The starting design is an antibody Fv set against a bacterial protein annotated as a predicted transcriptional regulator.

Target sequence: MAIKRVVAWQIAQEMKAQHLSKTALAQKMHTSRAALNRLLDETDTSLTLTTLTSAAKALGKNLRIELA

Starting design: VH: QVQLVQSGAEVKKPGSSVKVSCKASGGSISDYLISWVRQAPGQGLEWMGWILPLLGGTNYAQKFQGRVIITADESSNTAYMELNSLKSEDTAVYYCAKSDISFGGGFTIQISGYLDIWGQGTMVTVSS VL: DIVLTQTPLSLPVSLGDQASISCRSSQSLLHSNGNTYLHWYLQKPGQSPKLLIYKVSNRFSGVPDRFSGSGSGTDFTLKISRVEAEDLGVYFCSQTDKDFTSTFGAGTKLELK

The two are predicted to dock like this:
């Protein structure tokens, strides 16, 4: 689960940089605060492409999947 | 050390299905792209598809589209490949193999693309 | 669809020989990011394939330096400077595309003459 931990950390850092509360981000994502808490919980295994894409878009970022 | 351990050999009749498992140890399948590759006796390697368990995405070779289903169960750290409507031509050794995933800056998921660890293979024999 | 053509299909050698295996792609493997995702695998008799070289010329961990990869665009070469008995088997080139699919060459069997 190393990748989920990094994902959760990067979302939290970007929220901090933009001064966004969890409530505000959840609203921009059109989701509940509980769903956002699961995304940010590094122990939760429910990460999906849809959720990650929505979080990225709400933060003004584009999710990319590419060759290293 | 990461290992991929596959289920045992199978003998199947034409028209039936097979489901091969691929259990990871020493690492989480959510940190990998898991690919399935087969090799008919005396033949080369043929890519069948992959799963990205972290996000649930799959991609199948056109040849197998509609017959192959690749899944993952993160709680058991296991990927599966199911091949339906088996024919004698499906007699082969089936391998799972992994590529690494990393999460880069800027919300980028990076996949190494090369297959660095392979399972031991599962022989599937399809005969009348 | 990308086709990888390996030559020769069979390469008889004596131990200590230099060996050279070619892989030619039907289209350029140079990606817009400047990388080339051409890899080499060795399958010893009765074993799973093992990664030797990734991205043209990078030796994977534990691979002896007698193995080297080179090439660009459509033409790639794997060289073995001094063949040892443990090097015998079938060599496959492979490419990874931007959808993370893999294509394999037909293989080159390195065998004692």

Heavy and light chain residues carry the prefixes H: and L:, and target residues have none. Numbering is sequential along each chain rather than by an antibody scheme. All structures and binding effects here are computed, and would need experiments to confirm them.

CDR-H3 lies along the target's final strand, with H:Phe107, H:Ile109 and H:Ile111 making backbone hydrogen bonds to Arg64, Glu66 and Ala68. H:Phe107 also reaches Ile11, Ala56, Leu59 and Lys61, while H:Phe103 rests on the helix at Val6, Val7 and Gln10. H:Asp31 in CDR-H1 bonds to the backbone of Ala2 and Ile3, and H:Leu54 and H:Leu55 in CDR-H2 together cover Ile3, Leu47 and Leu49. The light chain gathers around Leu67 and Ala68.

Each variant is built on the best design so far and compared with it. Mutations carry forward only when the prediction improves.

## Variant 1: H:107 and H:108

With tyrosine in place of H:Phe107 and arginine in place of H:Thr108, predicted binding is reduced. The arginine trades a hydrogen bond to Arg64 for a salt bridge with Glu66. The tyrosine exchanges Ile11 and Leu59 for Gln10 and Leu63, perhaps because its hydroxyl suits the nonpolar pocket poorly.

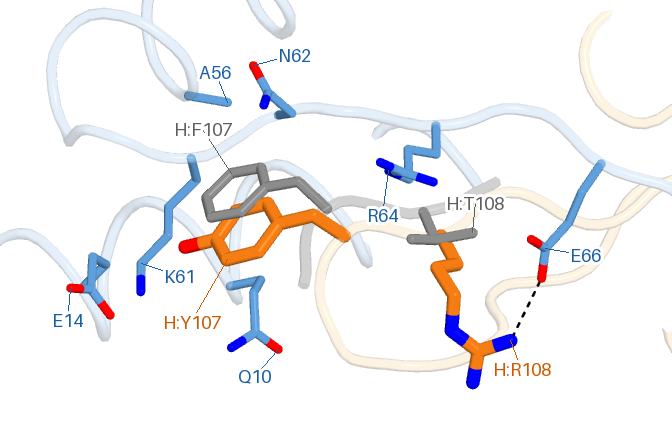
Tyrosine at H:107 and arginine at H:108 near Gln10, Ala56, Arg64 and Glu66, with old side chains gray, new ones orange and target residues blue. Here and below, any dashes link polar atoms that lie close in one sampled model; some don't hold up in repeat predictions, and the text doesn't count them.

## Variant 2: H:54 and H:112

Methionine in place of H:Leu54 and aspartate in place of H:Ser112 leave predicted binding essentially unchanged. The methionine, flexible and still hydrophobic, keeps Ile3 and swaps Leu47 for Lys4. H:112 only grazes the target with either side chain.

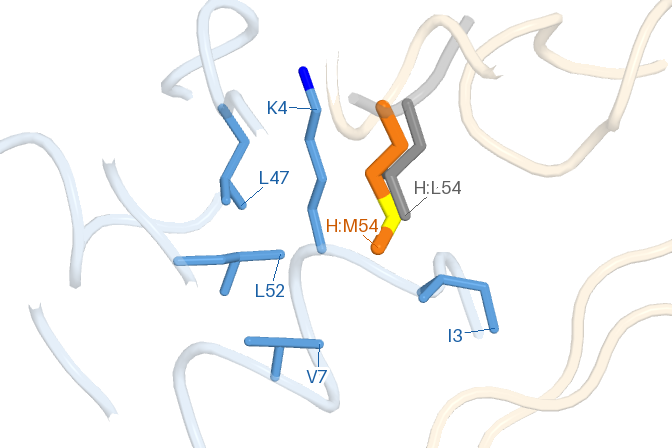
Methionine at H:54 with Ile3, Lys4 and Leu47.

## Variant 3: H:105 and H:112

Serine in place of H:Gly105, with phenylalanine in place of H:Ser112, comes out about level in the prediction. The serine stays at the fringe of Gln10. The new ring reaches Ala68, but a terminal alanine probably offers little surface to bury.

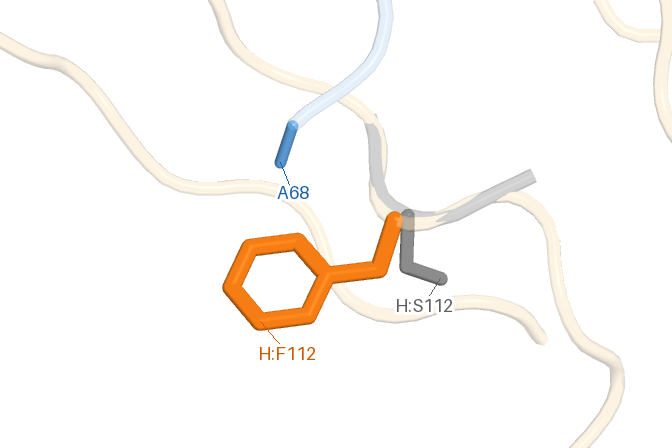
Phenylalanine at H:112 beside Ala68.

## Variant 4: H:107 and L:37

Tyrosine in place of H:Phe107 and methionine in place of L:Tyr37 give a predicted loss. H:107 again lets go of Ile11 and Leu59. In CDR-L1, the methionine still touches Leu67 and Ala68 but lacks the hydroxyl that bonded to the Ala68 backbone. Either change could contribute, though tyrosine at H:107 is shared with variant 1.

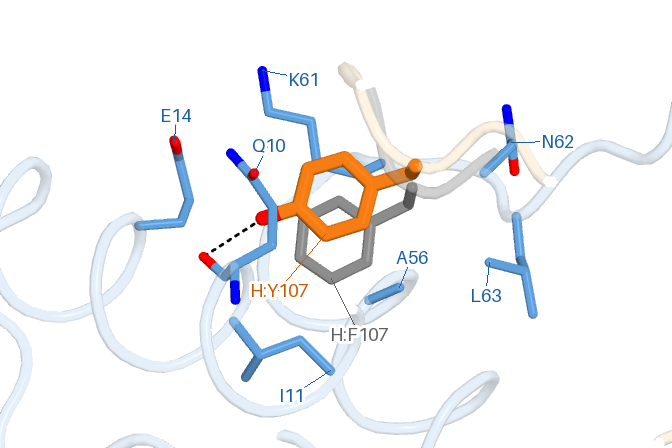
Tyrosine at H:107 among Gln10, Ile11, Ala56, Lys61 and Leu63.

## Variant 5: H:55 and L:96

Threonine in place of H:Leu55 and valine in place of L:Thr96 make no clear difference to predicted binding. The shorter threonine keeps Leu49 but loses Leu47, and the valine meets Leu67 as its similarly shaped predecessor did. A new salt bridge between framework H:Glu74 and Lys4 may offset the lost contact.

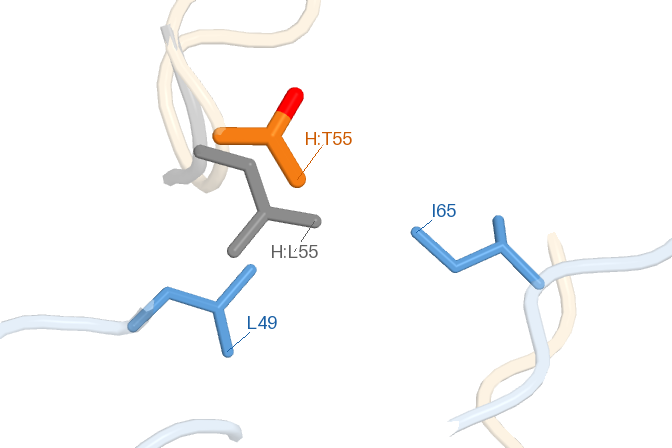
Threonine at H:55 near Leu49 and Ile65, with the old binder laid onto the new pose.

## Variant 6: H:104 and H:110

With histidine in place of H:Gly104 and arginine in place of H:Gln110, predicted binding is improved. The arginine turns a neutral hydrogen bond with Glu66 into a salt bridge, and H:Glu74 pairs with Lys4. The histidine loses the glycine's backbone bond to Gln10 and finds no stable partner. Charge pairing is the likelier explanation, though neither mutation is tested alone. Both carry forward.

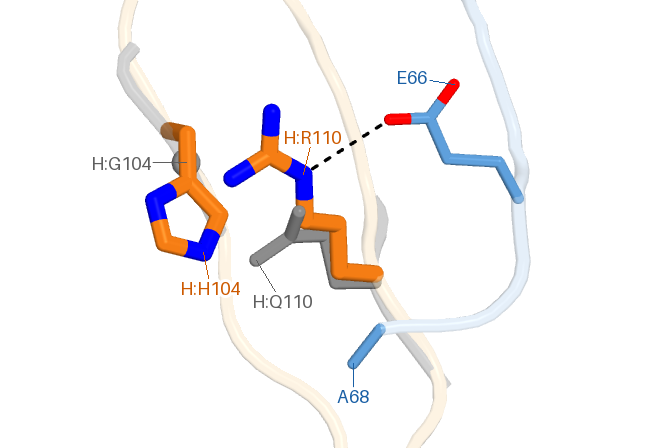
Arginine at H:110 and histidine at H:104, shown with Glu66 and Ala68.

## Variant 7: H:109 and H:111

Threonine in place of H:Ile109, together with glutamate in place of H:Ile111, is computed to be strongly unfavorable. The backbone bonds to the strand survive, but the threonine loses Leu63 and Ile65, and the glutamate sets a charge against nonpolar Ile65. Strand pairing appears to need hydrophobic side chains to support it.

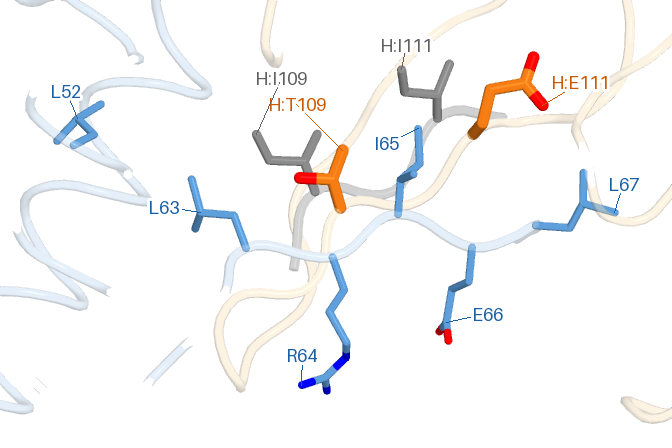
Threonine at H:109 and glutamate at H:111 along the strand from Leu63 to Leu67.

## Variant 8: L:96 and L:97

Predicted binding holds steady with valine in place of L:Thr96 and glycine in place of L:Asp97. Of these CDR-L3 positions, L:96 stays against Leu67 and L:97 hardly reaches it, so their contacts change little.

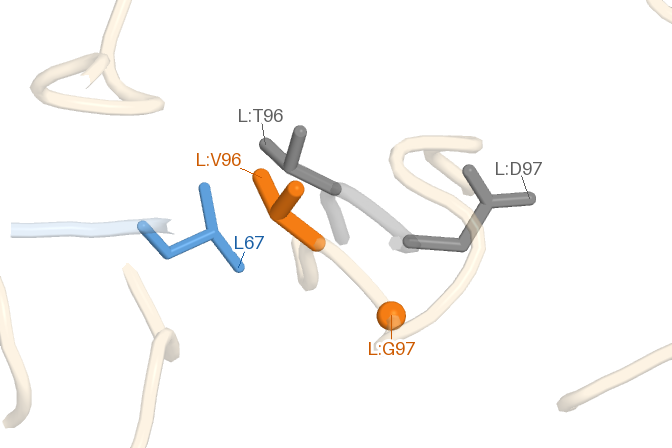
Valine at L:96 and glycine at L:97 near Leu67.

## Variant 9: H:54 and H:107

Arginine in place of H:Leu54 and tryptophan in place of H:Phe107 make the design less likely to bind, by the model. The arginine leaves Ile3, Lys4 and Leu47 for Leu49 and Thr50, possibly repelled by the lysine, and the salt bridge from H:Glu74 disappears. The tryptophan loses Ile11 and Leu52. Like tyrosine, it may be too large to sit as phenylalanine does.

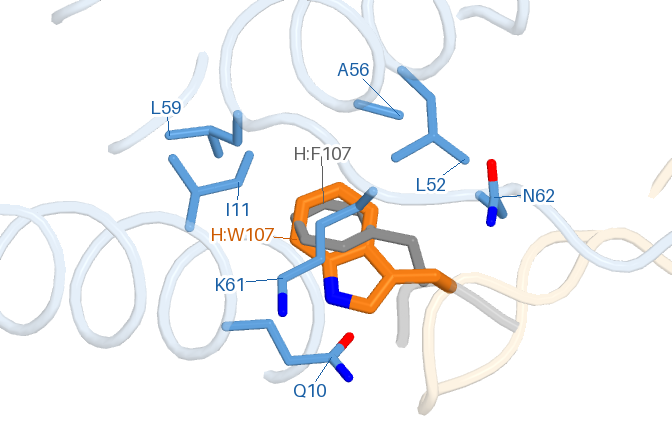
Tryptophan at H:107 among Gln10, Ile11, Leu52, Ala56 and Leu59.

## Variant 10: H:109 and H:112

Valine in place of H:Ile109 and leucine in place of H:Ser112 come out behind in the prediction. The valine, a carbon shorter, keeps Ile65 but no longer reaches Leu63, and H:Ile111 slips off Ile65. H:112 remains peripheral and tolerated earlier changes, so the valine is the more probable cause.

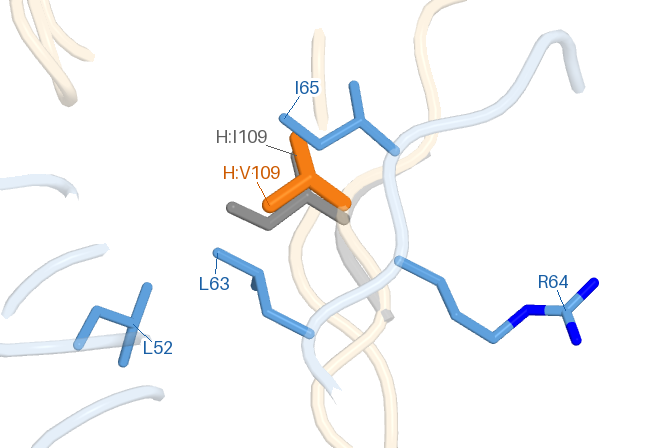
Valine at H:109 with Leu52, Leu63 and Ile65.

## Variant 11: H:55 and L:97

Isoleucine in place of H:Leu55 and asparagine in place of L:Asp97 are computed to be about neutral. The isoleucine retains Leu49 while giving up Leu47 and Thr48, and L:97 stays marginal. As in variant 5, those outer contacts of H:55 seem dispensable.

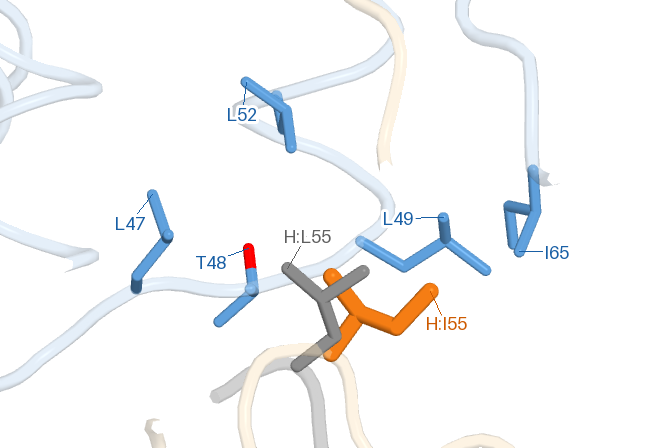
Isoleucine at H:55 near Leu47, Thr48 and Leu49.

## Variant 12: H:54 and H:57

Phenylalanine in place of H:Leu54 and isoleucine in place of H:Gly57 bring a predicted gain. The ring lies against Ile3 and Leu47, as the leucine did, and the isoleucine reaches Leu49 where glycine made no lasting contact. Both plausibly bury more of this hydrophobic patch, and the credit cannot be divided. The pair joins the best design so far.

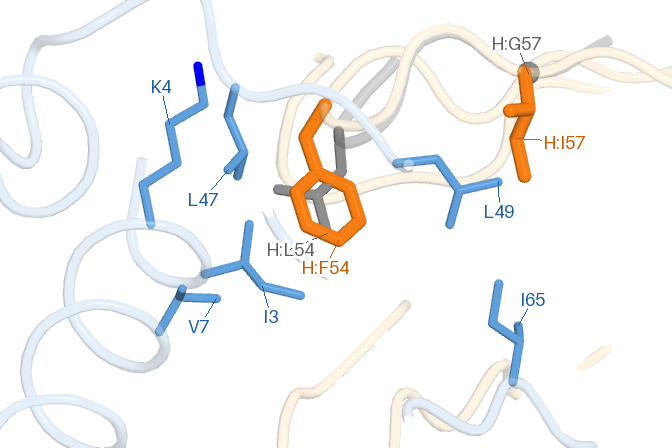
Phenylalanine at H:54 and isoleucine at H:57 with Ile3, Leu47 and Leu49.

## Variant 13: H:54 and H:113

With threonine in place of H:Phe54 and phenylalanine in place of H:Gly113, predicted binding is sharply reduced. The small threonine loses Ile3 and scarcely meets Leu47, while H:Asp31 loses its bonds to Ala2 and Ile3. The ring at H:113 gains Leu67, although replacing a glycine could also strain CDR-H3.

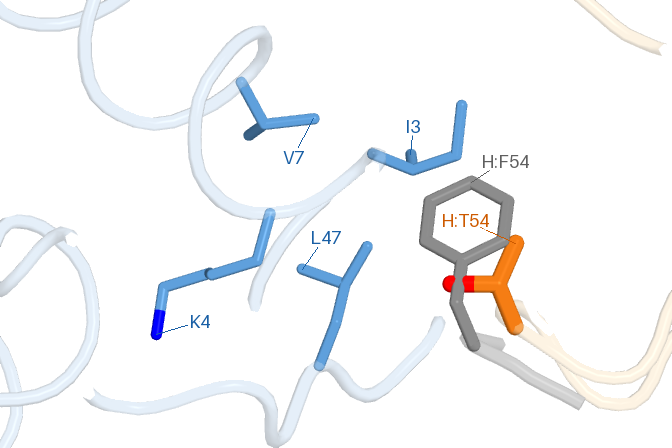
Threonine at H:54 near Ile3, Lys4 and Leu47.

## Variant 14: H:54 and L:97

Glutamate in place of H:Phe54, with isoleucine in place of L:Asp97, produces a large predicted loss. The glutamate touches Ala2, Ile3 and Lys4 and bonds to the Lys4 backbone, but Leu47 is lost, as is the bond from H:Asp31 to Ile3. L:97 is still marginal, which suggests that the damage comes from putting a charge on the hydrophobic patch.

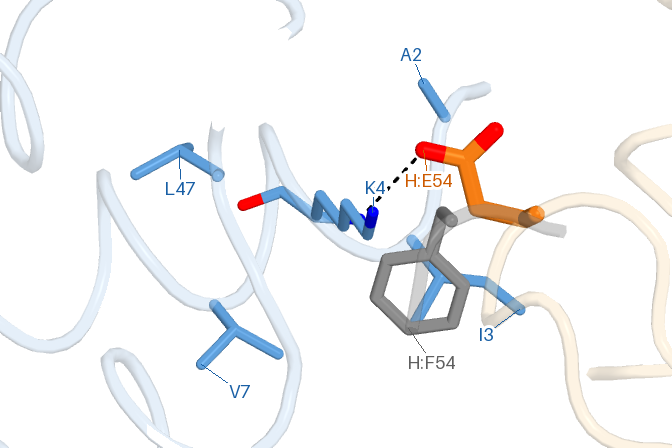
Glutamate at H:54 with Ala2, Ile3, Lys4 and Leu47.

## Variant 15: H:103 and L:98

Valine in place of H:Phe103 and arginine in place of L:Lys98 are computed to be unfavorable. The valine keeps Ile3, Val6 and Val7 but falls short of Gln10, and H:Phe107 loses Leu52 and Leu63. L:98 keeps its charge and only brushes Leu67, so reduced coverage of the helix is the likelier cause.

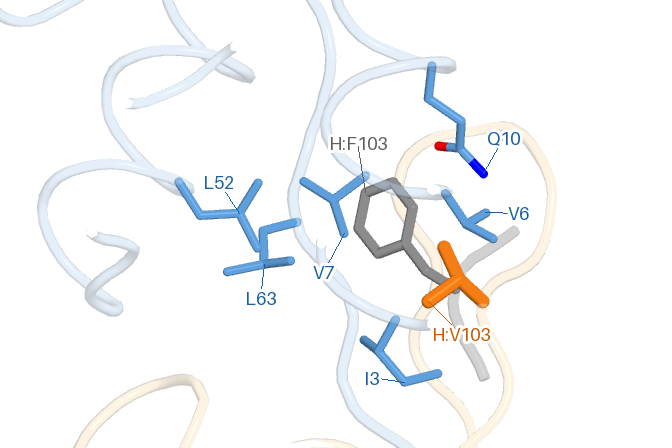
Valine at H:103 with Ile3, Val6, Val7 and Gln10.

## Variant 16: H:106 and L:97

Aspartate in place of H:Gly106 and glycine in place of L:Asp97 come out ahead in the prediction. H:106, previously just skirting Asn62, now forms a salt bridge with Arg64, and H:Ile111 gains Leu67. Glycine at L:97 stays peripheral and was part of the neutral variant 8, which points toward the aspartate without isolating it. Both mutations are kept.

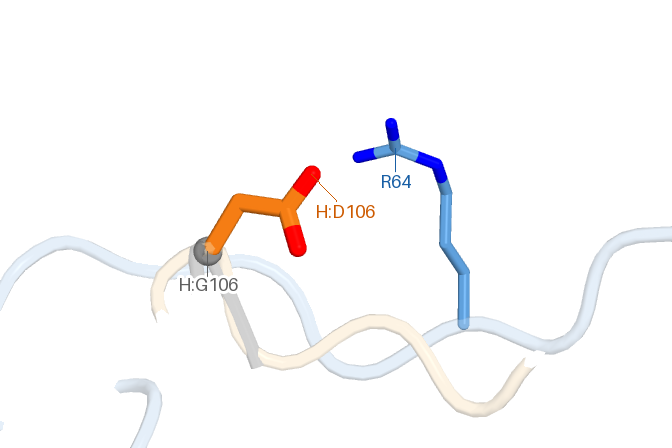
Aspartate at H:106 with Arg64.

## Variant 17: H:31 and H:54

Asparagine in place of H:Asp31 and leucine in place of H:Phe54 leave the design less likely to bind, by the model. The asparagine keeps the backbone bond to Ile3 but loses those to Met1 and Ala2, where a negative charge may suit the exposed NH groups better. The leucine meets Ile3, Lys4 and Leu47, as the ring did. Farther off, the Arg64 salt bridge and the side-chain contacts of H:Ile109 disappear, which the local changes do not readily explain.

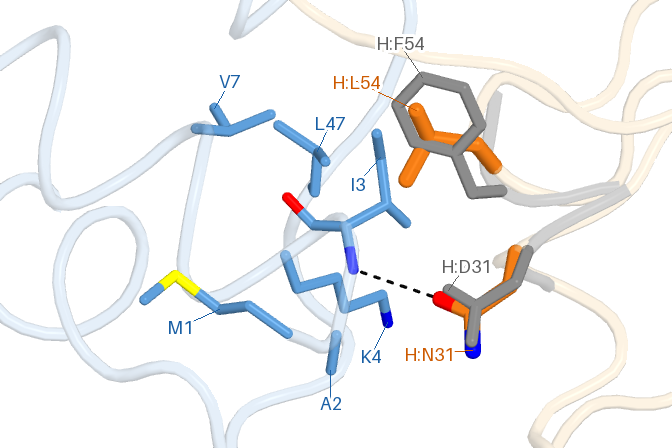
Asparagine at H:31 and leucine at H:54 with Met1, Ala2, Ile3, Lys4 and Leu47.

## Variant 18: H:55 and L:100

Predicted binding is reduced by valine in place of H:Leu55 and glutamate in place of L:Phe100. The valine keeps Leu49 but loses Leu52. In CDR-L3, the glutamate stays against nonpolar Ile65 and Leu67 and loses contact with like-charged Glu66. Given the earlier tolerance at H:55, the glutamate is the stronger suspect.

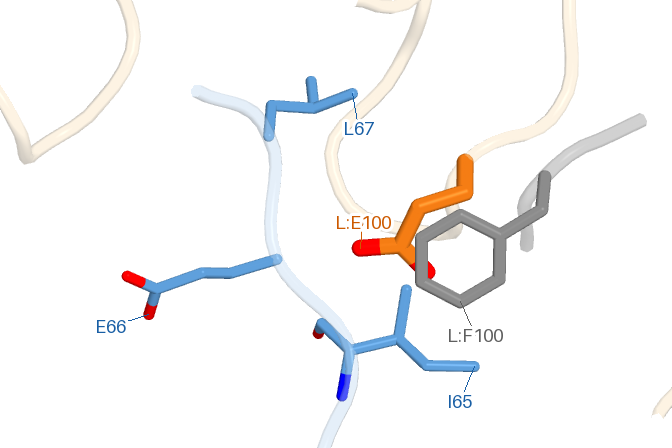
Glutamate at L:100 beside Ile65, Glu66 and Leu67.

## The resulting design

Variant 16 is the best overall, far ahead of the start in predicted binding and with a confidently modelled interface. It carries H:Phe54, H:Ile57, H:His104, H:Asp106, H:Arg110 and L:Gly97.

Final design: VH: QVQLVQSGAEVKKPGSSVKVSCKASGGSISDYLISWVRQAPGQGLEWMGWILPFLGITNYAQKFQGRVIITADESSNTAYMELNSLKSEDTAVYYCAKSDISFHGDFTIRISGYLDIWGQGTMVTVSS VL: DIVLTQTPLSLPVSLGDQASISCRSSQSLLHSNGNTYLHWYLQKPGQSPKLLIYKVSNRFSGVPDRFSGSGSGTDFTLKISRVEAEDLGVYFCSQTGKDFTSTFGAGTKLELK

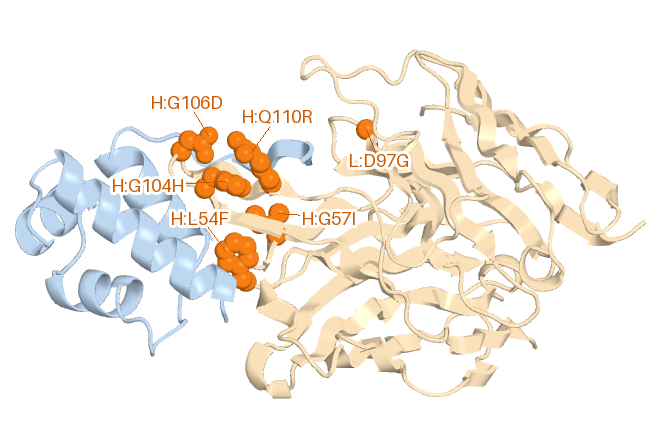
The whole final complex, with the target pale blue, the binder pale orange and side chains that differ from the start as orange spheres.

## What this target wants

The predictions favor a CDR-H3 that pairs with the strand from Arg64 to Ala68 and covers the adjoining hydrophobic surface. That means phenylalanine at H:103 and H:107, and isoleucine at H:109 and H:111. On the strand's charged side, they favor aspartate at H:106 for Arg64 and arginine at H:110 for Glu66.

Near the target's N-terminus, the model prefers aspartate at H:31 and a large hydrophobic residue at H:54, with phenylalanine there and isoleucine at H:57 the best combination tried. L:Tyr37 and L:Phe100 are worth keeping around Leu67 and Ala68. H:55, H:112, L:96 and L:97 appear more tolerant.

Since every variant changes a pair of residues, these assignments remain inferences. The predictions argue against larger rings at H:107, smaller side chains at H:103 or H:109, a small polar residue at H:54, and charges against the nonpolar surfaces at H:54, H:111 or L:100.